The target is Immunity protein 50 from Actinopolymorpha.

Target sequence: MDESAVLFEGCRPWTEPGASAYEPELLDGRMLHFHEMDLQRIEIEPEQRRLTLWLRWHPDWLPEEIRDSPVARIEPHGARVVDWQEEPVEDLPPGVGREVCGVDFYPPNLLHFQSFNVAFTARVRRVSLAVLPTER

Starting nanobody, numbered sequentially along its chain: QVKLQESGGGLVQPGGSLRLSCASSVPISSFFFMGWYRQAPGKQRELVAGIFGGGKTIYADSVKGRFTISRDDAKNTVFLQMNSLTTEDTAVYYCNARRTVNFRMQSYWGQGTQVTVSS

Predicted structure:
Amino acid sequence: MDESAVLFEGCRPWTEPGASAYEPELLDGRMLHFHEMDLQRIEIEPEQRRLTLWLRWHPDWLPEEIRDSPVARIEPHGARVVDWQEEPVEDLPPGVGREVCGVDFYPPNLLHFQSFNVAFTARVRRVSLAVLPTER
Amino acid sequence: QVKLQESGGGLVQPGGSLRLSCASSVPISSFFFMGWYRQAPGKQRELVAGIFGGGKTIYADSVKGRFTISRDDAKNTVFLQMNSLTTEDTAVYYCNARRTVNFRMQSYWGQGTQVTVSS
Repeated sequence: MDESAVLFEGCRPWTEPGASAYEPELLDGRMLHFHEMDLQRIEIEPEQRRLTLWLRWHPDWLPEEIRDSPVARIEPHGARVVDWQEEPVEDLPPGVGREVCGVDFYPPNLLHFQSFNVAFTARVRRVSLAVLPTER
Repeated sequence: QVKLQESGGGLVQPGGSLRLSCASSVPISSFFFMGWYRQAPGKQRELVAGIFGGGKTIYADSVKGRFTISRDDAKNTVFLQMNSLTTEDTAVYYCNARRTVNFRMQSYWGQGTQVTVSS
């Protein structure tokens, strides 16, 4: 048994053929498109080995079928950040740094996240994905 | 190895139009962002317009309604249509592209093209 296999909760595993971390499929069959969303914040809890990415649909791009749940939460567990990049935002229009530009999973356990000016990679043991009516 | 080549700058009268092009030596589908920045003498460089891999466009407030960014993946080119130009649009315009290579963000710049709006 490969102990390094990543568990996916709330979505189709990103390791399956044809699966996409950037356009994931929820368990009820709905497809998300992270390029339609802004990063609201990243919470890092190193002692708990947990990350939480809080995303929200752009108002102009909010799909009808998800209107009541405009927030997405990506929550890597057993997580260790191995690289972090930030670029300055001083010369950007307000809000541009928050654009989600990539979410990628590289087997066996590497997650990469990209907004316009922030990128990170992390090794993970479990990833949960949910859509929610509000941030909590 | 990535090269970005701007063209289309020049001298134009106020109220006129120009179309800038930025040709890429690699497929532009590999970038998560392409955009135009400008820098006038004595000023900081500012983002003018951008287009993301998903098709979303963004504009500085000073150019909204006058400038349009677009892309043609078959030609590996991004365009900036600039209408209703004023002297405040005079600057060097730079093409910028961003992508992820080996898990790291990479940013590429062209050499710039001069736009001068003058009577």

All structures and binding outcomes here are computed predictions, and none comes from an assay.

How do F32G, F33I and F52L together affect the starting nanobody's binding? Very negatively, the prediction suggests. The binder's F32 rests on target C101 and Q114, its F33 on target F116, and its F52 on target E99, C101 and F116. Without these three rings, no reliable pose emerges. Lost aromatic packing is a likely cause, though no single replacement can be blamed.

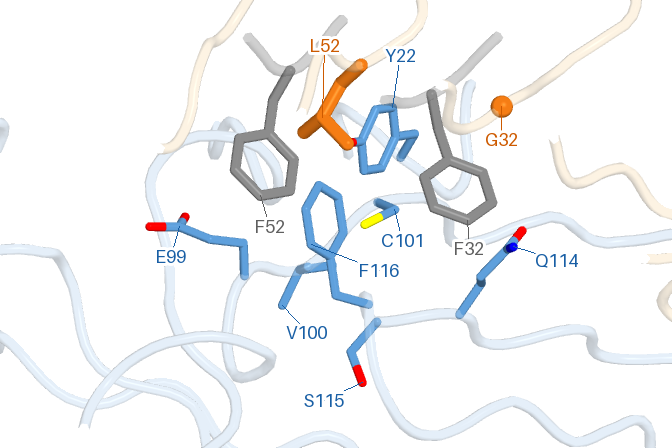
F52L and F32G near target E99, C101, Q114 and F116, with old side chains gray, new ones orange and target residues blue. These views use one predicted model apiece and draw its polar contacts as dashes; some don't hold up in repeat predictions, and the text doesn't count them.

Is the combination of G54W, K56Q and R104T favourable? No, it is predicted to be highly unfavourable. Binder K56 and R104 form salt bridges with target E99 and D83, respectively, while binder G54 grazes target H35 and W61. The variant cannot be placed with confidence, perhaps because it removes two positive charges and adds bulk at a glycine.

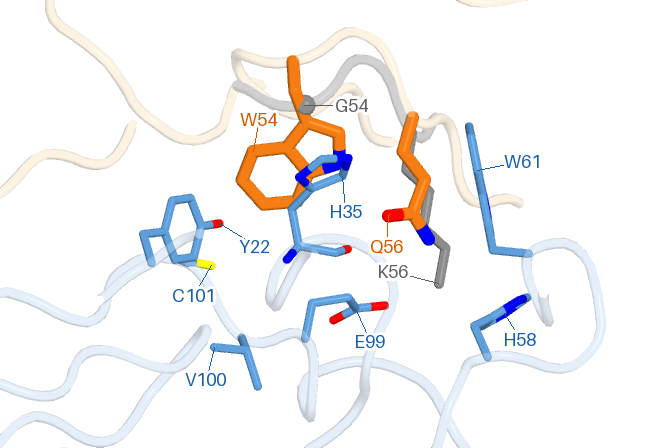
K56Q and G54W near target H35, H58, W61 and E99.

What does T100F do to affinity? It sharply reduces predicted affinity. Binder T100 lies against target H112 and hydrogen-bonds to Q114. Phenylalanine has no hydroxyl and needs more room, either of which could explain why the variant's pose is uncertain.

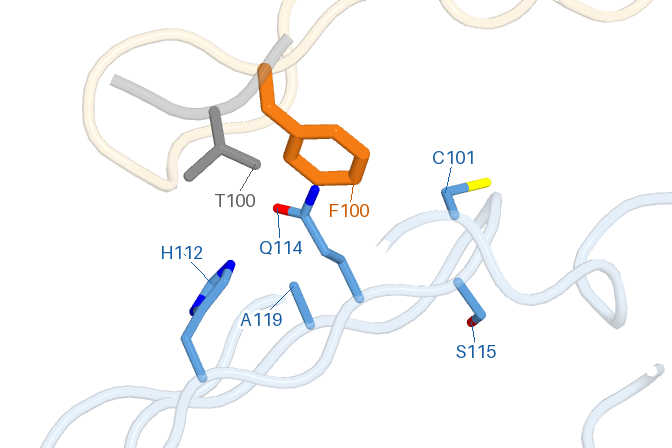
T100F near target H112 and Q114.

If F33L were made, would binding suffer? Yes, modelled binding suffers badly. Binder F33 meets target F116, and with leucine there is no dependable pose. Leucine is also hydrophobic, so the ring's size or shape probably matters.

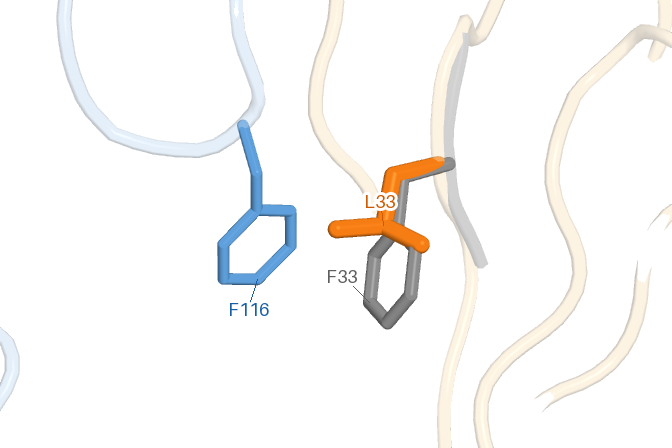
F33L beside target F116, with the variant laid onto the earlier design's pose.

How would you describe the impact of R104D? Negative, according to the prediction. The binder's arginine pairs with target D83 and leans on Q85, whereas aspartate only brushes Q85. Neighbouring contacts shift too: binder F103 gains a backbone hydrogen bond to target Q85, and binder T100 loses its packing with target H112. Trading a salt bridge for like charges plausibly accounts for the decline.

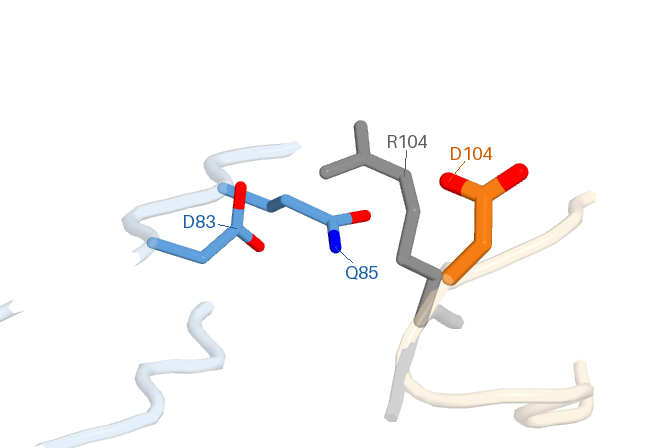
R104D near target D83 and Q85.

Do F32L, F52I and R98M make a favourable set? No, the computed effect is strongly unfavourable. The variant gives up two rings that touch target C101, along with an arginine that lies against target F116 and hydrogen-bonds to its backbone. No convincing pose remains, and the three effects cannot be separated.

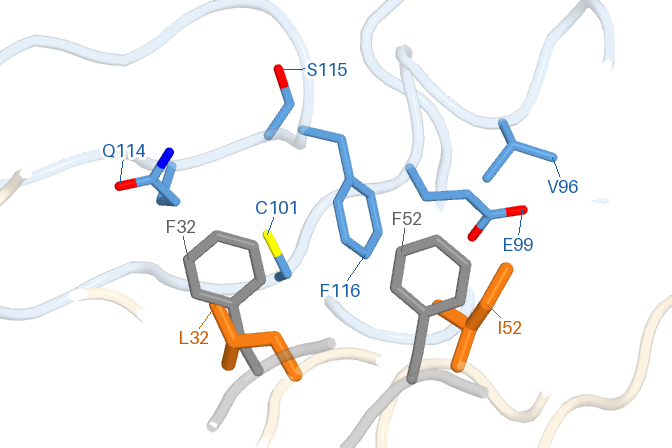
F52I and F32L near target E99, C101, Q114 and F116.

What happens to affinity with K56R? It is predicted to rise. Both side chains pack against target H58, W61 and E99. Lysine forms a salt bridge with E99, while arginine forms one with target D38 and also hydrogen-bonds to the backbone of target H35 and M37. Its broad guanidinium group probably helps by reaching several acceptors at once. This variant becomes the current lead.

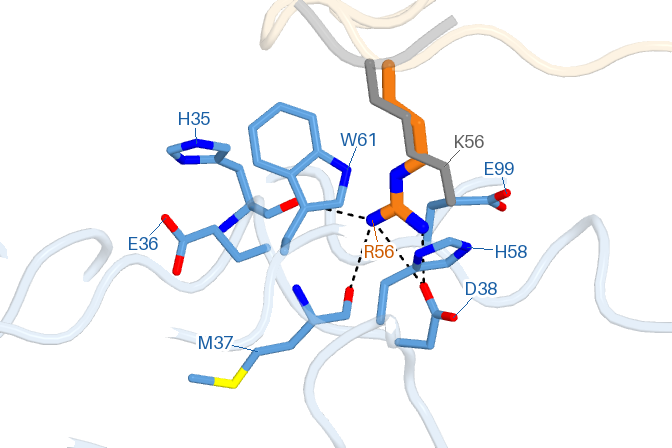
K56R among target H35, M37, D38, H58, W61 and E99.

Would binding suffer if the current lead received R56Y? Yes, severely, by the prediction. Arginine's salt bridge with target D38 and its backbone hydrogen bonds give way to an uncertain pose. A neutral ring seems a poor substitute for a cation in this acidic patch.

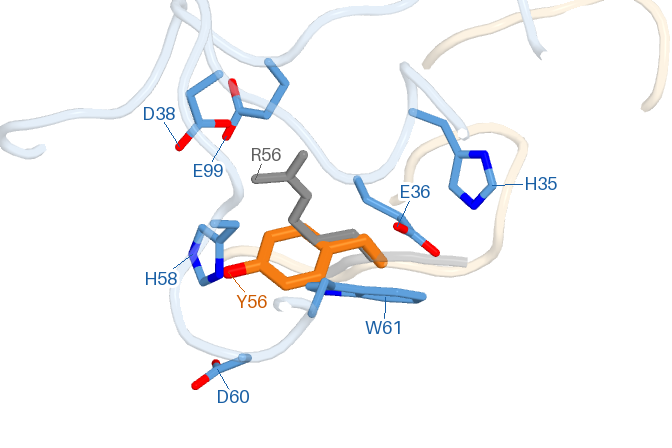
R56Y near target D38, H58, W61 and E99, with the variant laid onto the earlier design's pose.

What is the impact of R104N? It is expected to be negative. Asparagine hydrogen-bonds to target Q85 but loses the salt bridge with D83. Among other shifts, binder R56 loses its bonds to the target backbone. As with aspartate, the result suggests that positive charge is valuable at binder position 104.

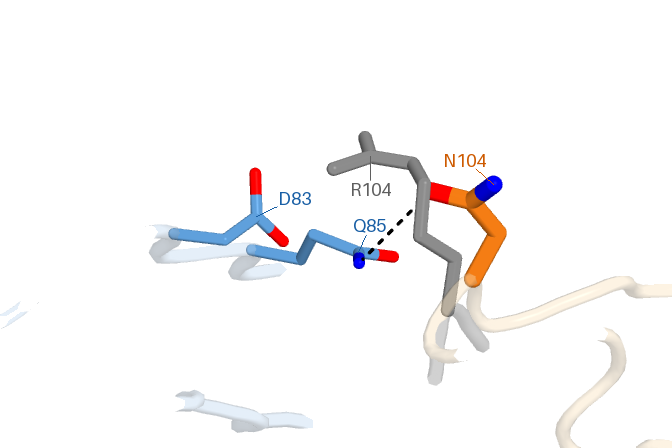
R104N beside target D83 and Q85.

Are F33W, F52K and Y59G favourable together? No, predicted binding is far weaker. Binder F33 and F52 both touch target F116, while binder Y59 has no consistent target contact. The variant has no trustworthy pose. Enlarging one ring and replacing the other with a charge may spoil the packing, and glycine may loosen the nanobody itself.

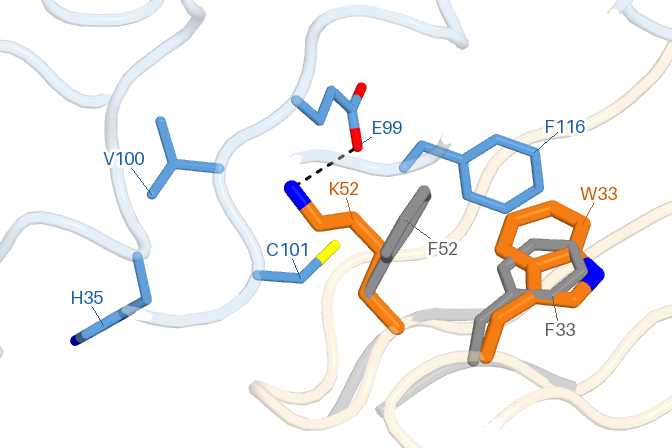
F52K and F33W near target E99, C101 and F116.

What does R98L do to affinity? It greatly lowers computed affinity. Binder R98 both packs against target F116 and hydrogen-bonds to its backbone. A leucine side chain cannot donate that bond, which may be why the variant lacks a reliable placement.

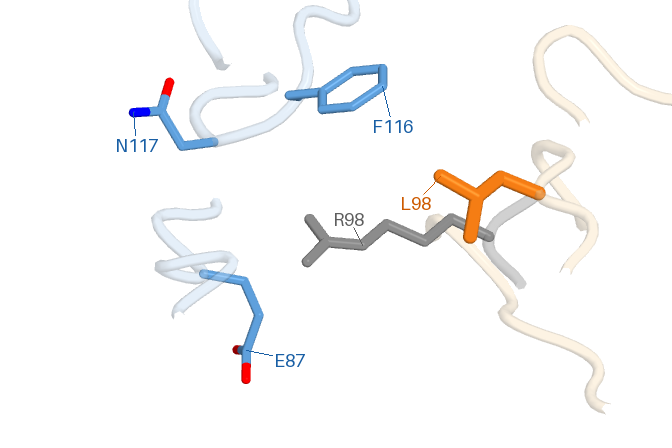
R98L near target E87, F116 and N117.

If F103D were made, would binding suffer? Yes, a large loss is predicted. In the current lead, F103 sits against target Y106, L110 and H112, but with aspartate the pose is unresolved. Burying a short, charged side chain on this largely hydrophobic patch is probably costly.

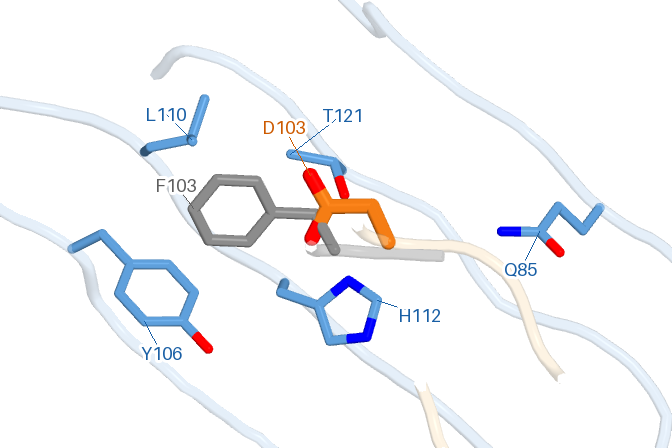
F103D near target Y106, L110 and H112.

How would you describe the joint impact of F52M, G54R and R98K? Negative, as modelled. Binder M52 keeps the contacts with target E99 and F116 but loses C101. Binder R54 gains a salt bridge with target E23, and binder K98 touches target F116 without arginine's hydrogen bond. Binder R56 and T100 lose hydrogen bonds too. These losses appear to outweigh the gains, though no replacement is isolated.

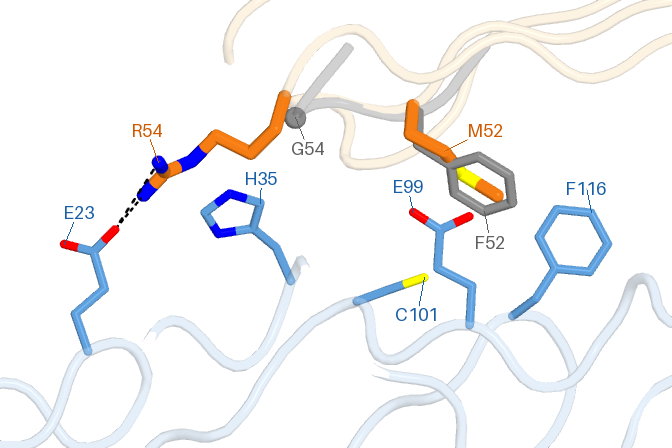
F52M and G54R near target E23, H35, E99, C101 and F116.

Is it favourable to combine R56S, F103L and R104L? No, it is expected to be very unfavourable. The variant removes the arginines paired with target D38 and D83 and shrinks the side chain on target Y106 and L110. No clear pose results, so the share of each is unknown.

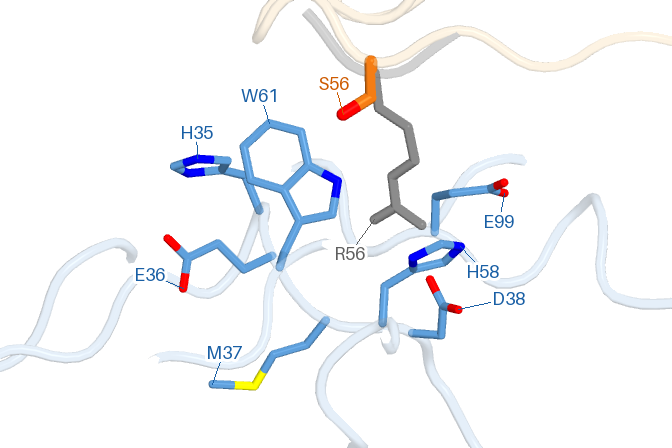
R56S near target D38, H58, W61 and E99, with the variant laid onto the earlier design's pose.

How does R56N change affinity? Predicted affinity falls steeply. Asparagine packs against and hydrogen-bonds to target W61 and E99, but lacks arginine's contacts with target H35, M37, D38 and H58. Polarity alone seems unable to replace reach and positive charge.

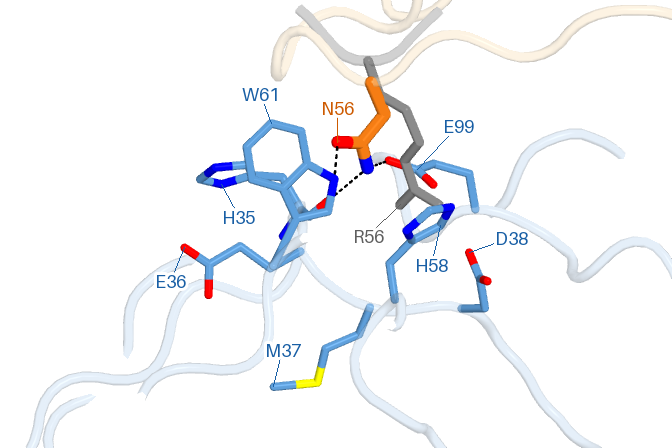
R56N among target H35, M37, D38, W61 and E99.

Would binding suffer under R98K, N102F and F103M? No, it is predicted to improve. Binder K98 stays against target F116 and trades the backbone hydrogen bond for a salt bridge with target E87. Binder M103 covers target Y106, L110 and H112 as phenylalanine does, and binder position 102 makes no lasting contact before or after. Binder L47 also gains a backbone-to-backbone hydrogen bond with target D91. No replacement can take sole credit, and all three join K56R in the current lead.

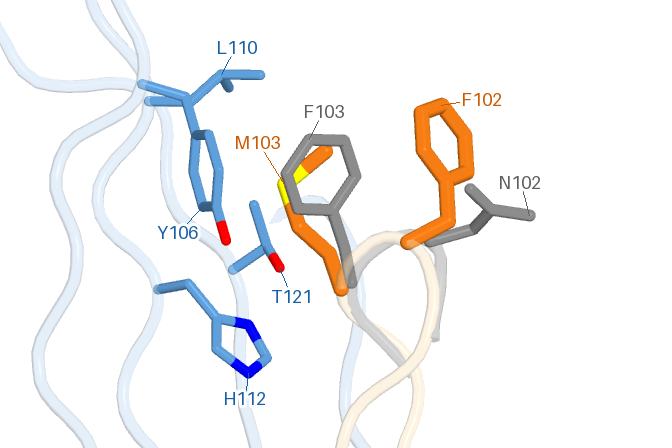
F103M and N102F with target Y106, L110, H112 and T121.

What is the impact of S107V? Positive, the prediction indicates. Serine and valine both only skim target E87, so direct contacts do not explain the gain. Binder K98 picks up a hydrogen bond to the backbone of target F116, hinting at an indirect effect on the loop. The current lead now includes S107V.

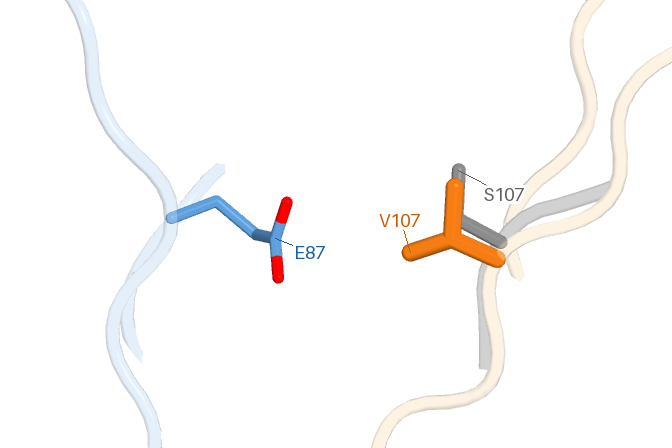
S107V beside target E87.

Is V107T a favourable change? It is predicted to be about neutral. Threonine hydrogen-bonds to target E87, which valine hardly reaches, and binder I58 gains contact with target V96. The new bond may merely repay the cost of shedding water. The current lead keeps valine.

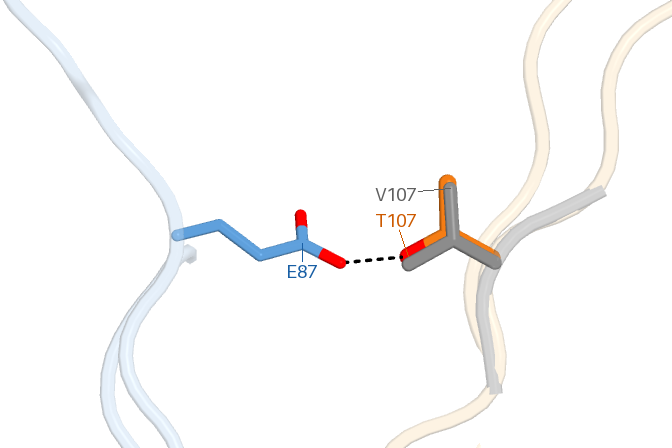
V107T beside target E87.

The best design overall carries K56R, R98K, N102F, F103M and S107V. It is predicted to bind far better than the starting nanobody, with a confidently modelled interface.

Final sequence: QVKLQESGGGLVQPGGSLRLSCASSVPISSFFFMGWYRQAPGKQRELVAGIFGGGRTIYADSVKGRFTISRDDAKNTVFLQMNSLTTEDTAVYYCNAKRTVFMRMQVYWGQGTQVTVSS

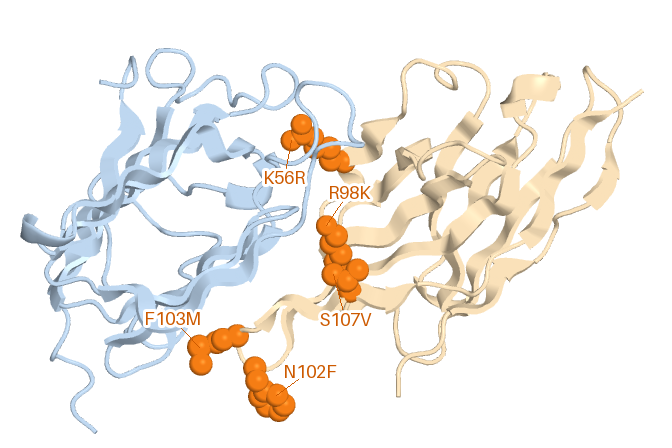
The whole final complex, with the target pale blue, the binder pale orange and side chains that differ from the start as orange spheres.

Against this target, the predictions favour a hydrophobic centre accompanied by well-placed positive charges. Phenylalanines at binder positions 32, 33 and 52 cover the target surface around C101 and F116, although only position 33 is tested alone. Arginine is preferred at binder position 56, where it finally pairs with both target D38 and E99, and at 104, opposite target D83. Binder position 98 suits lysine or arginine, either of which can lie on target F116 and bond to its backbone.

The predictions also favour small, polar threonine at binder position 100 and methionine or phenylalanine at 103, against target Y106, L110 and H112. Valine and threonine serve about equally at binder position 107. Binder L47 and M105 contribute contacts but are never varied. The changes to avoid are stripping the central rings, removing the positive charge at binder positions 56, 98 or 104, putting a bulky ring at 100, and placing an acid at 103 or 104.